# Side-chain swaps in a minibinder for a Xenopus GIY-YIG protein

The target is a GIY-YIG domain-containing protein from Xenopus laevis, possibly a single domain of it.

Target sequence: MFCYTRGRTLKDTLCPSDSQEKKEYRFMGKPKKGTFPCLNCICCASIVKGNTVSHPTKGTQIKLRHYTTCESKFVVYCLKCPCGLAYIGQTIRAVKDRIKEHRGNIRNFKMGTASDTSVSRHFHAEGHNVSQLKWLVLEQIKMPNRGGDMRKTLAQKEAYWIRKMNTMAPIGMNDHWSIIPFLGY

Starting binder: QSRREQFDILEYFLEMLKFQFRREIEEVYRARREGDPEEIREALRVLRRHLRLTYAIRRRLRELRQ

A model of the two together, with the target as the first chain:
């Protein structure tokens, strides 16, 4: 025989979902912003955590507006070295794949070869270890339903962040940029 | 990106190019003193790219002012 009082059923005892649901929403973090590990790649440990990024020379905190992970695509990302220089890049692929390429170029640096990039050359010249490379996502671009020119938009956002963070050499690690997205097409 | 943002970005890169110009000129003179034909070609390629970019930025800035 089922002994039932108001709020004493097994269902009542097993359904504290309001409290648990609020706890889950707080821990799962929407509106959490910043870069979060996918927990399935080598790049997770090198993420710069937090919902802000410091301007490399001014120290000003810049709020991050997007929830992103190692698997996020169509992003503008930031690399940091131990000496405080920054590099801004972009990718249409999963950002972890681009970060792995940077790590490989650092690990296998050889002057005058494909592994000789502005970032890898800096790490070699300063004696930085590849394990000291840190990274985060600054911005993710969402495709409108029309498809649009996401590559142009992404390149414009890369240039925006290069200026905002002032990462052109010698102040940062950027040595290339593209005028093409600005040519009025 | 707005026209104002594009203008500000292009002005930043123009200032970065002006900052780099002296070093690029000095690299041409260094390469000529050392006489290595490949280094001379590379230094001149960098300088030509610099001038082309400067021209393109200034042209685009004039268009954005209209």
């Amino acid at each position: 025989m089922f002994c039932y009082t108001r709020g004493r059923t097994l269902k009542d005892t097993l359904c504290p979902s309001d409290s648990q649901e609020k706890k889950e929403y707080r821990f799962m973090g929407k509106p959490k912003k910043g870069t979060f590990p996918c927990l399935n790649c080598i790049c997770c440990a090198s993420i710069v955590k937090g919902n802000t990024v410091s301007h490399p020379t001014k120290g000003t905190q810049i709020k991050l507006r997007h929830y992103t992970t190692c698997e996020s695509k169509f992003v503008v990302y930031c690399l940091k070295c131990p000496c405080g220089l920054a590099y801004i890049g972009q990718t249409i692929r999963a950002v972890k794949d681009r970060i792995k390429e940077h790590r490989g170029n650092i690990r296998n640096f050889k002057m005058g070869t494909a592994s000789d990039t502005s970032v890898s050359r800096h790490f070699h010249a300063e004696g930085h270890n590849v394990s000291q490379l840190k990274w985060l996502v600054l911005e993710q671009i969402k495709m409108p339903n029309r498809g649009g020119d996401m590559r142009k938009t992404l390149a414009q956002k890369e240039a925006y962040w290069i200026r905002k963070m002032n990462t052109m050499a010698p102040i940062g690690m950027n040595d290339h940029w593209s005028i093409i997205p600005f040519l009025g097409y | 990106q707005s026209r104002r943002e594009q203008f500000d970005i292009l002005e930043y890169f123009l200032e970065m190019l002006k900052f780099q110009f002296r070093r690029e000129i000095e690299e041409v003179y260094r390469a000529r003193r050392e006489g290595d034909p490949e280094e001379i070609r590379e230094a001149l390629r960098v300088l030509r790219r610099h001038l082309r970019l400067t021209y393109a930025i200034r042209r685009r800035l004039r268009e954005l002012r209209q």

The site runs from a target helix bearing Gln156, Ala159, Tyr160, Ile162 and Arg163, through a loop with Asn166, Met168, Trp177 and Ile179, to Phe182 and Leu183. The binder has 66 residues and faces it with two helices. All structures and outcomes are computed, not measured.

Each variant is built on the running best, initially the starting binder. Swapped residues are the binder's, and the partners they contact are the target's.

## Phe13→Leu and Arg60→Ile

Phe13, in the first helix, lies against Ala159, Ile162, Met168 and Trp177. Arg60, in the second, touches Phe182 and Leu183 and hydrogen-bonds to the Phe182 backbone. The variant's predicted affinity sinks far below the running best. No reliable pose emerges, perhaps because leucine underfills the hydrophobic patch or isoleucine cannot supply the hydrogen bond.

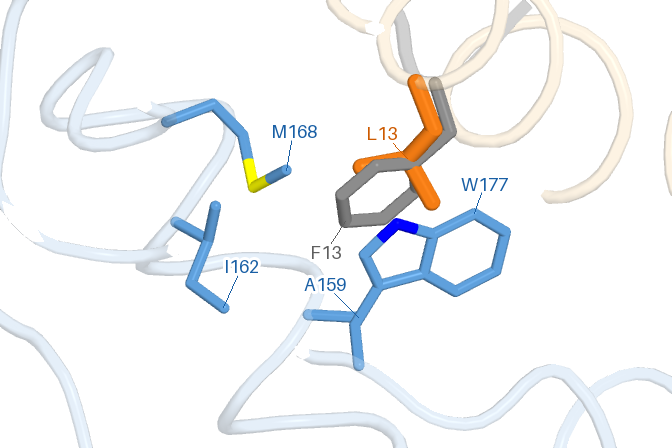
Phe13→Leu beside target Ala159, Ile162, Met168 and Trp177, with the old side chain gray, the new one orange and target residues blue. Only one of the repeated predictions is pictured each time, with dashes for its possible hydrogen bonds; the text counts only contacts that most of the models share.

## Leu10→Tyr and Arg23→Met

In the first helix, Leu10 rests on Trp177 and Phe182, while Arg23 has no consistent partner. This variant is predicted to be strongly affinity-lowering. Its placement is uncertain, and a bulkier, partly polar ring may fit poorly against the two aromatics.

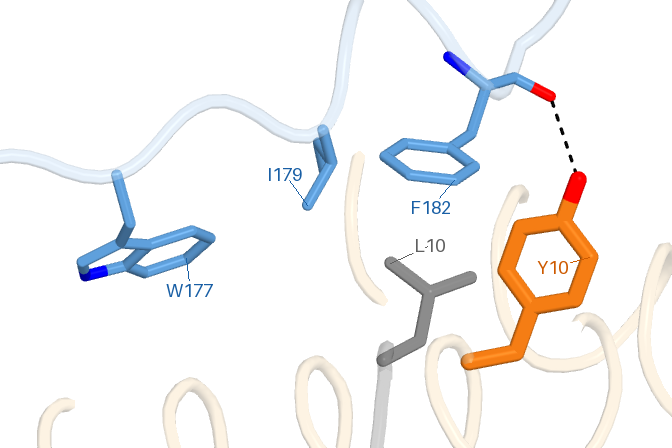
Leu10→Tyr near target Trp177, Ile179 and Phe182.

## Leu10→Arg and Phe19→Trp

Leu10 contacts Trp177 and Phe182, and Phe19, farther along the helix, contacts Pro170. What these swaps do to modelled binding is weaken it greatly. The binder finds no dependable position. Both Leu10 replacements suggest a preference for a compact nonpolar side chain, although neither is tested alone.

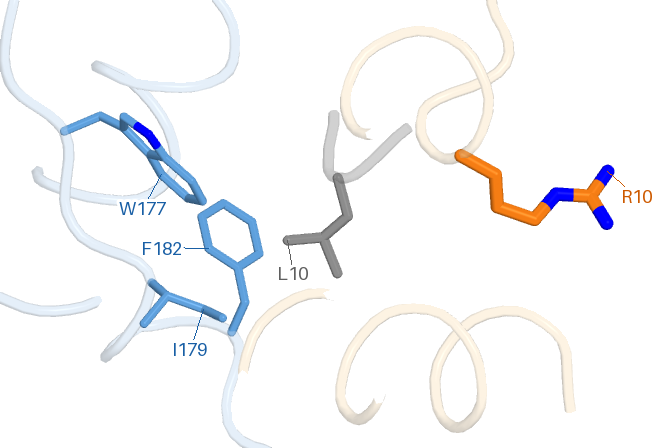
Leu10→Arg, overlaid on the earlier design's pose, near target Trp177, Ile179 and Phe182.

## Ile9→Leu and Tyr12→Met

Ile9 sits against Ala159, Tyr160 and Phe182. Tyr12 covers Ile162, Arg163, Asn166 and Met168, hydrogen-bonding to Asn166 and the Met168 backbone. Relative to the running best, the pair sharply weakens the predicted association. No trustworthy pose remains. Methionine lacks tyrosine's ring and hydroxyl, a plausible cause, though leucine's different branching may also matter.

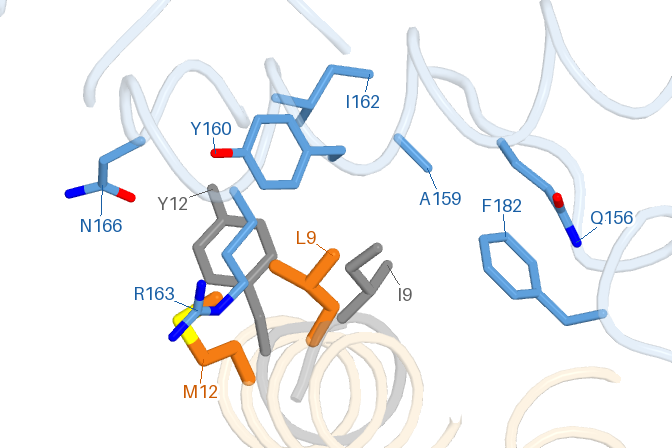
Tyr12→Met and Ile9→Leu, overlaid on the earlier design's pose, near target Ala159, Tyr160, Ile162, Arg163, Asn166 and Phe182.

## Asp8→Arg and Arg60→Lys

Asp8, in the first helix, touches Arg163 and forms a backbone hydrogen bond with it. Arg60 meets Phe182 and Leu183. The variant's predicted affinity stays about level with the running best, and the swaps are not kept.

Arg8 leans on Arg163 despite their like charges, and binder Glu5 gains contact with Tyr160. Lys60 loses arginine's packing but retains the hydrogen bond to the Phe182 backbone, suggesting that another long donor can serve here.

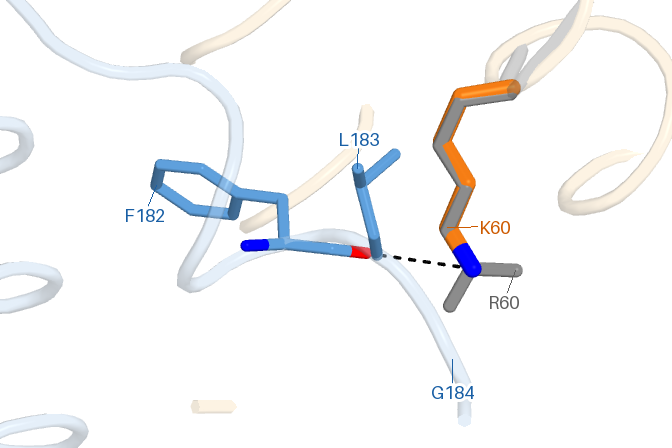
Arg60→Lys beside target Phe182, Leu183 and Gly184.

## Gln1→Lys and Phe13→Trp

Gln1, in the terminal loop, touches Gln156 and hydrogen-bonds to its backbone. Phe13 occupies the patch between Ala159 and Trp177. The variant is classed as strongly affinity-lowering in the prediction. Its pose is unresolved. Tryptophan may be too large for the patch, though the lysine could contribute.

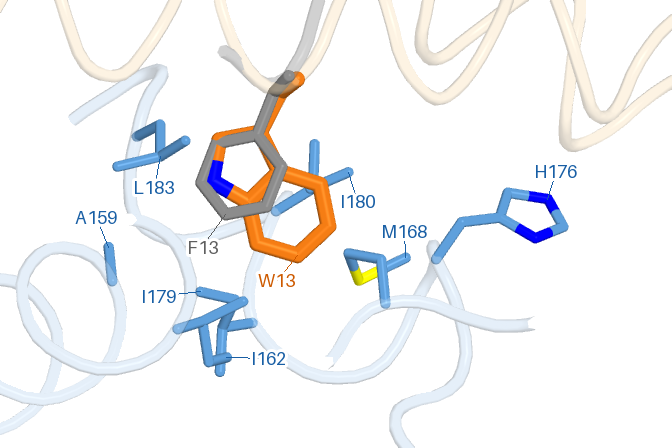
Phe13→Trp among target Ala159, Ile162, Met168, His176 and Ile179.

## Leu53→Thr and Ala56→Met

In the second helix, Leu53 rests on Ile179, which Ala56 only grazes. The computed effect on binding is to strengthen it, and this variant becomes the running best.

Thr53 only brushes Trp177 and Ile179, while Met56 reaches both Ile179 and Leu183. A long, flexible nonpolar side chain plausibly covers this greasy surface better than alanine, although the two swaps are not separated.

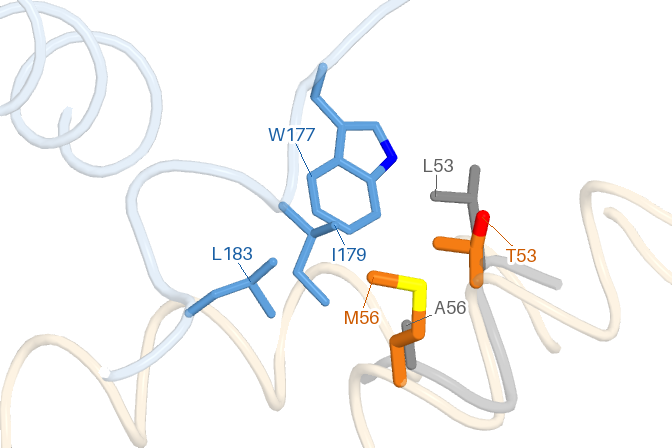
Leu53→Thr and Ala56→Met beside target Trp177, Ile179 and Leu183.

## Phe13→Val and Arg60→Leu

Phe13 contacts Ala159, Ile162, Met168 and Trp177, and Arg60 bonds to the Phe182 backbone. Relative to the running best, the swaps greatly weaken the modelled association. No convincing pose is found. Valine probably leaves much of the patch uncovered, and leucine's side chain cannot donate a hydrogen bond.

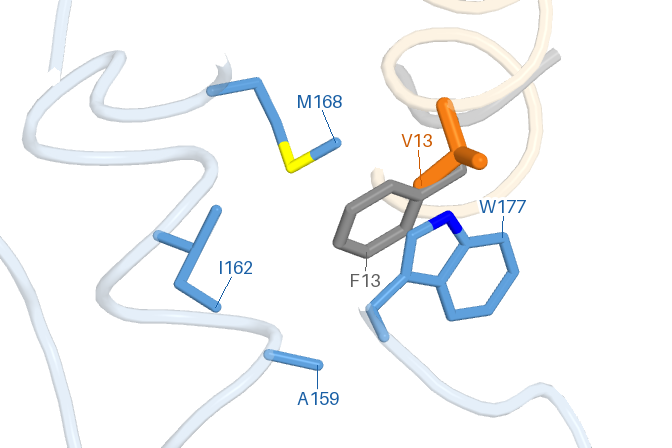
Phe13→Val beside target Ala159, Ile162, Met168 and Trp177.

## Gln6→Arg and Ile9→Trp

Both first-helix residues touch Phe182, and Ile9 also meets Ala159 and Tyr160. The variant's expected affinity falls below the running best.

Arg6 hydrogen-bonds to the Phe182 backbone and adds Gly184, while Trp9 adds Arg163. The pose shifts, however: binder Tyr12 trades Ile162 for Trp177, Phe13 gains Ile179 and Phe182, and Asp8 loses Arg163. The large indole may displace the helix, so that new contacts come at the cost of the original fit.

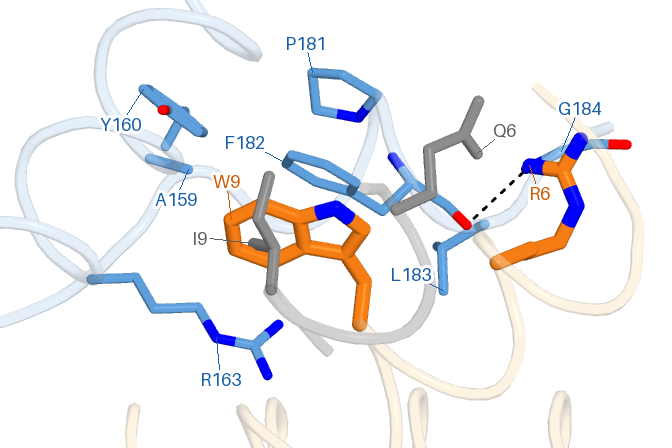
Ile9→Trp and Gln6→Arg near target Ala159, Tyr160, Arg163, Phe182 and Gly184.

## Leu17→Trp and Ile57→Val

Leu17, in the first helix, grazes Trp177. Ile57, in the second, lies on Trp177 and Ile179. This variant is predicted to be heavily affinity-lowering.

Trp17 finds no lasting partner, and Val57 only skims Ile179. Binder Phe13 leaves Ala159 and Ile162 and gains Ile179, while Asp8 loses its backbone hydrogen bond. The shorter valine or the bulkier tryptophan may unsettle how the helices sit.

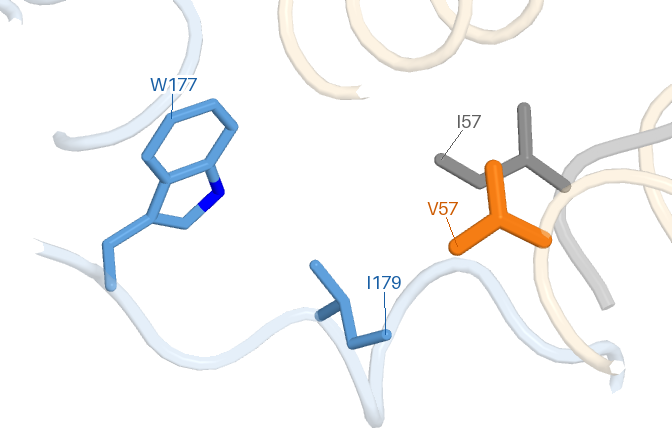
Ile57→Val beside target Trp177 and Ile179.

## Asp8→Asn and Gln20→Leu

Asp8 adjoins Arg163, and Gln20, later in the same helix, lightly touches Met168. What the pair does to predicted binding is weaken it. Asn8 preserves both the packing and the backbone hydrogen bond, while Leu20 has no stable contact. These small differences do not explain the decline, and lost charge attraction is a doubtful cause given the earlier tolerance of Arg8.

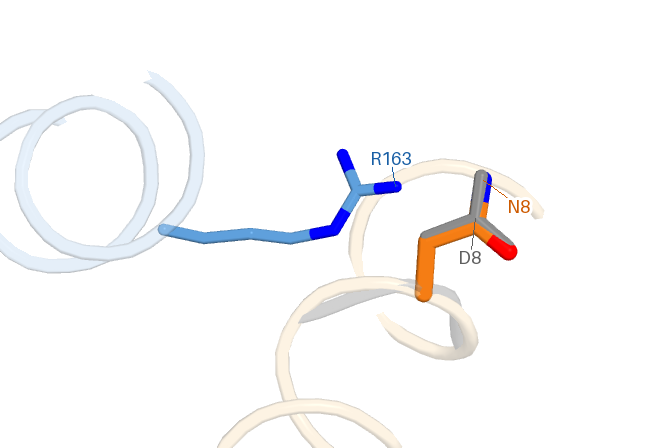
Asp8→Asn beside target Arg163.

## Ile9→Lys and Met56→Glu

Ile9 contacts Ala159, Tyr160 and Phe182, and Met56 covers Ile179 and Leu183. Relative to the running best, the swaps severely weaken the computed association. The binder cannot be placed reliably. Both put charges against largely nonpolar surfaces, where shedding water is likely costly.

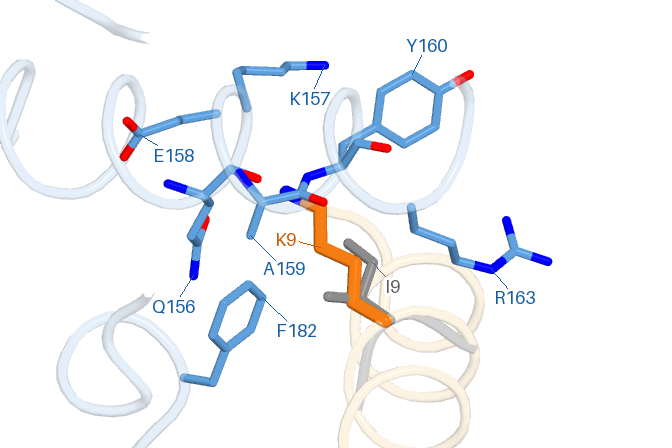
Ile9→Lys, overlaid on the earlier design's pose, near target Ala159, Tyr160, Arg163 and Phe182.

## Tyr12→Glu and Arg60→Ser

Tyr12 spans Ile162, Arg163, Asn166 and Met168, hydrogen-bonding to Asn166, while Arg60 reaches the Phe182 backbone. The variant's predicted affinity drops far below the running best. No settled pose results. Glutamate lacks the broad aromatic face, and serine is probably too short to replace arginine's bond.

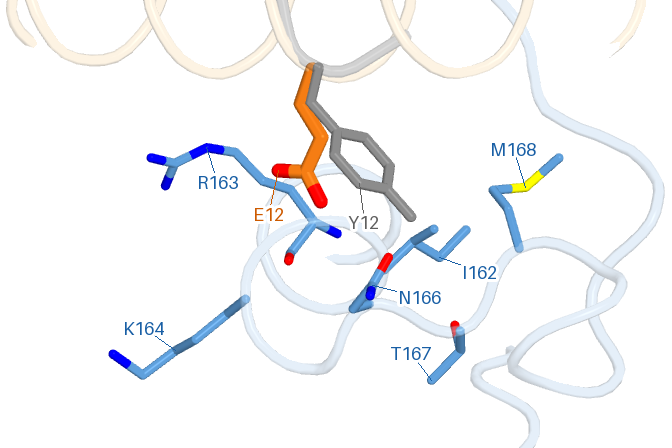
Tyr12→Glu, overlaid on the earlier design's pose, near target Ile162, Arg163, Asn166 and Met168.

## Phe13→Val and Arg60→Thr

Phe13 fills the patch beside Met168, and Arg60 lies along Phe182 and Leu183. The variant is computed to be strongly affinity-lowering. Its pose is again uncertain. Val13 fares as poorly with polar threonine as with leucine at position 60, consistent with a need for the ring, though neither partner has arginine's reach.

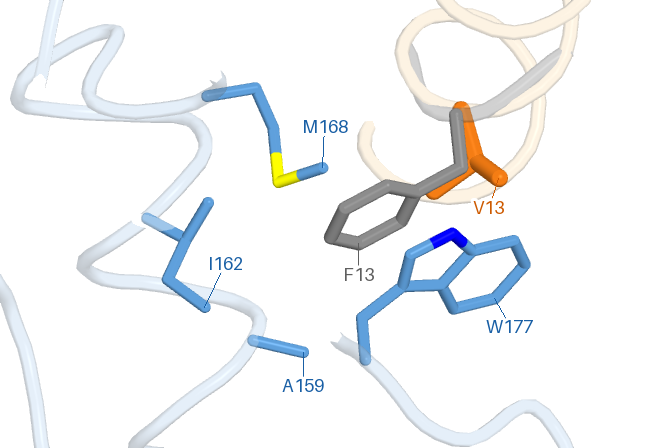
Phe13→Val near target Ala159, Ile162, Met168 and Trp177.

## Gln1→Met and Asp8→Arg

In the running best, Gln1 only brushes Gln156 and Lys157, while Asp8 touches Arg163 and forms a backbone hydrogen bond with it. The predicted effect on binding is to strengthen it, and both swaps are kept.

Met1 settles against Gln156, Arg8 lies against Arg163 despite the like charge, and binder Leu10 gains contact with Trp177. Closer packing at the terminus may help. Arg8 also appeared in a level variant, but on a different background and with Lys60, so neither swap can be credited alone.

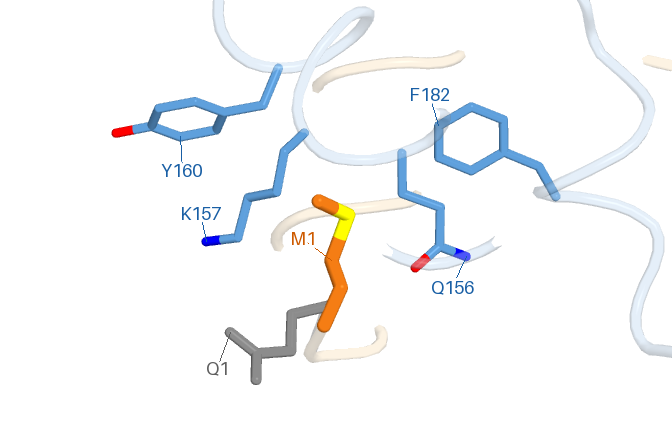
Gln1→Met near target Gln156, Lys157, Tyr160 and Phe182.

## The resulting design

The best design overall carries Gln1→Met, Asp8→Arg, Leu53→Thr and Ala56→Met. It is predicted to bind far better than the starting binder, with a confidently modelled interface. Binder Glu5 touches Tyr160 and forms a salt bridge with Arg163, which may offset the nearby charge of Arg8.

Final binder: MSRREQFRILEYFLEMLKFQFRREIEEVYRARREGDPEEIREALRVLRRHLRTTYMIRRRLRELRQ

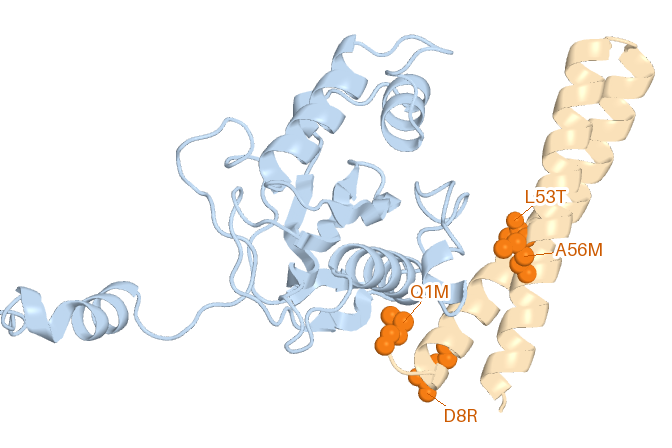
The final complex, with the target pale blue, the binder pale orange and side chains that differ from the start as orange spheres.

## What the target wants from a binder

Because every variant pairs two swaps, these preferences are inferences. The predictions favor a first helix with compact aliphatic residues at 9 and 10, against the target's Tyr160, Trp177 and Phe182. They favor tyrosine at 12, for its ring and its hydrogen bonds near Asn166, and phenylalanine at 13, where variants with smaller or larger residues all fare poorly.

On the second helix, they favor Met56 and Ile57 over the target's hydrophobic Trp177, Ile179 and Leu183, alongside a small Thr53. Position 60 appears to suit a long donor, arginine or lysine, that reaches the Phe182 backbone. At the edge, Met1 and Arg8 are favored together.

The predictions disfavor charges at 9, 10 and 56, tryptophan at 9, 13 and 17, shortening Ile57, and removing the rings at 12 and 13. Extra contacts appear to be of little value when they shift the first helix out of place.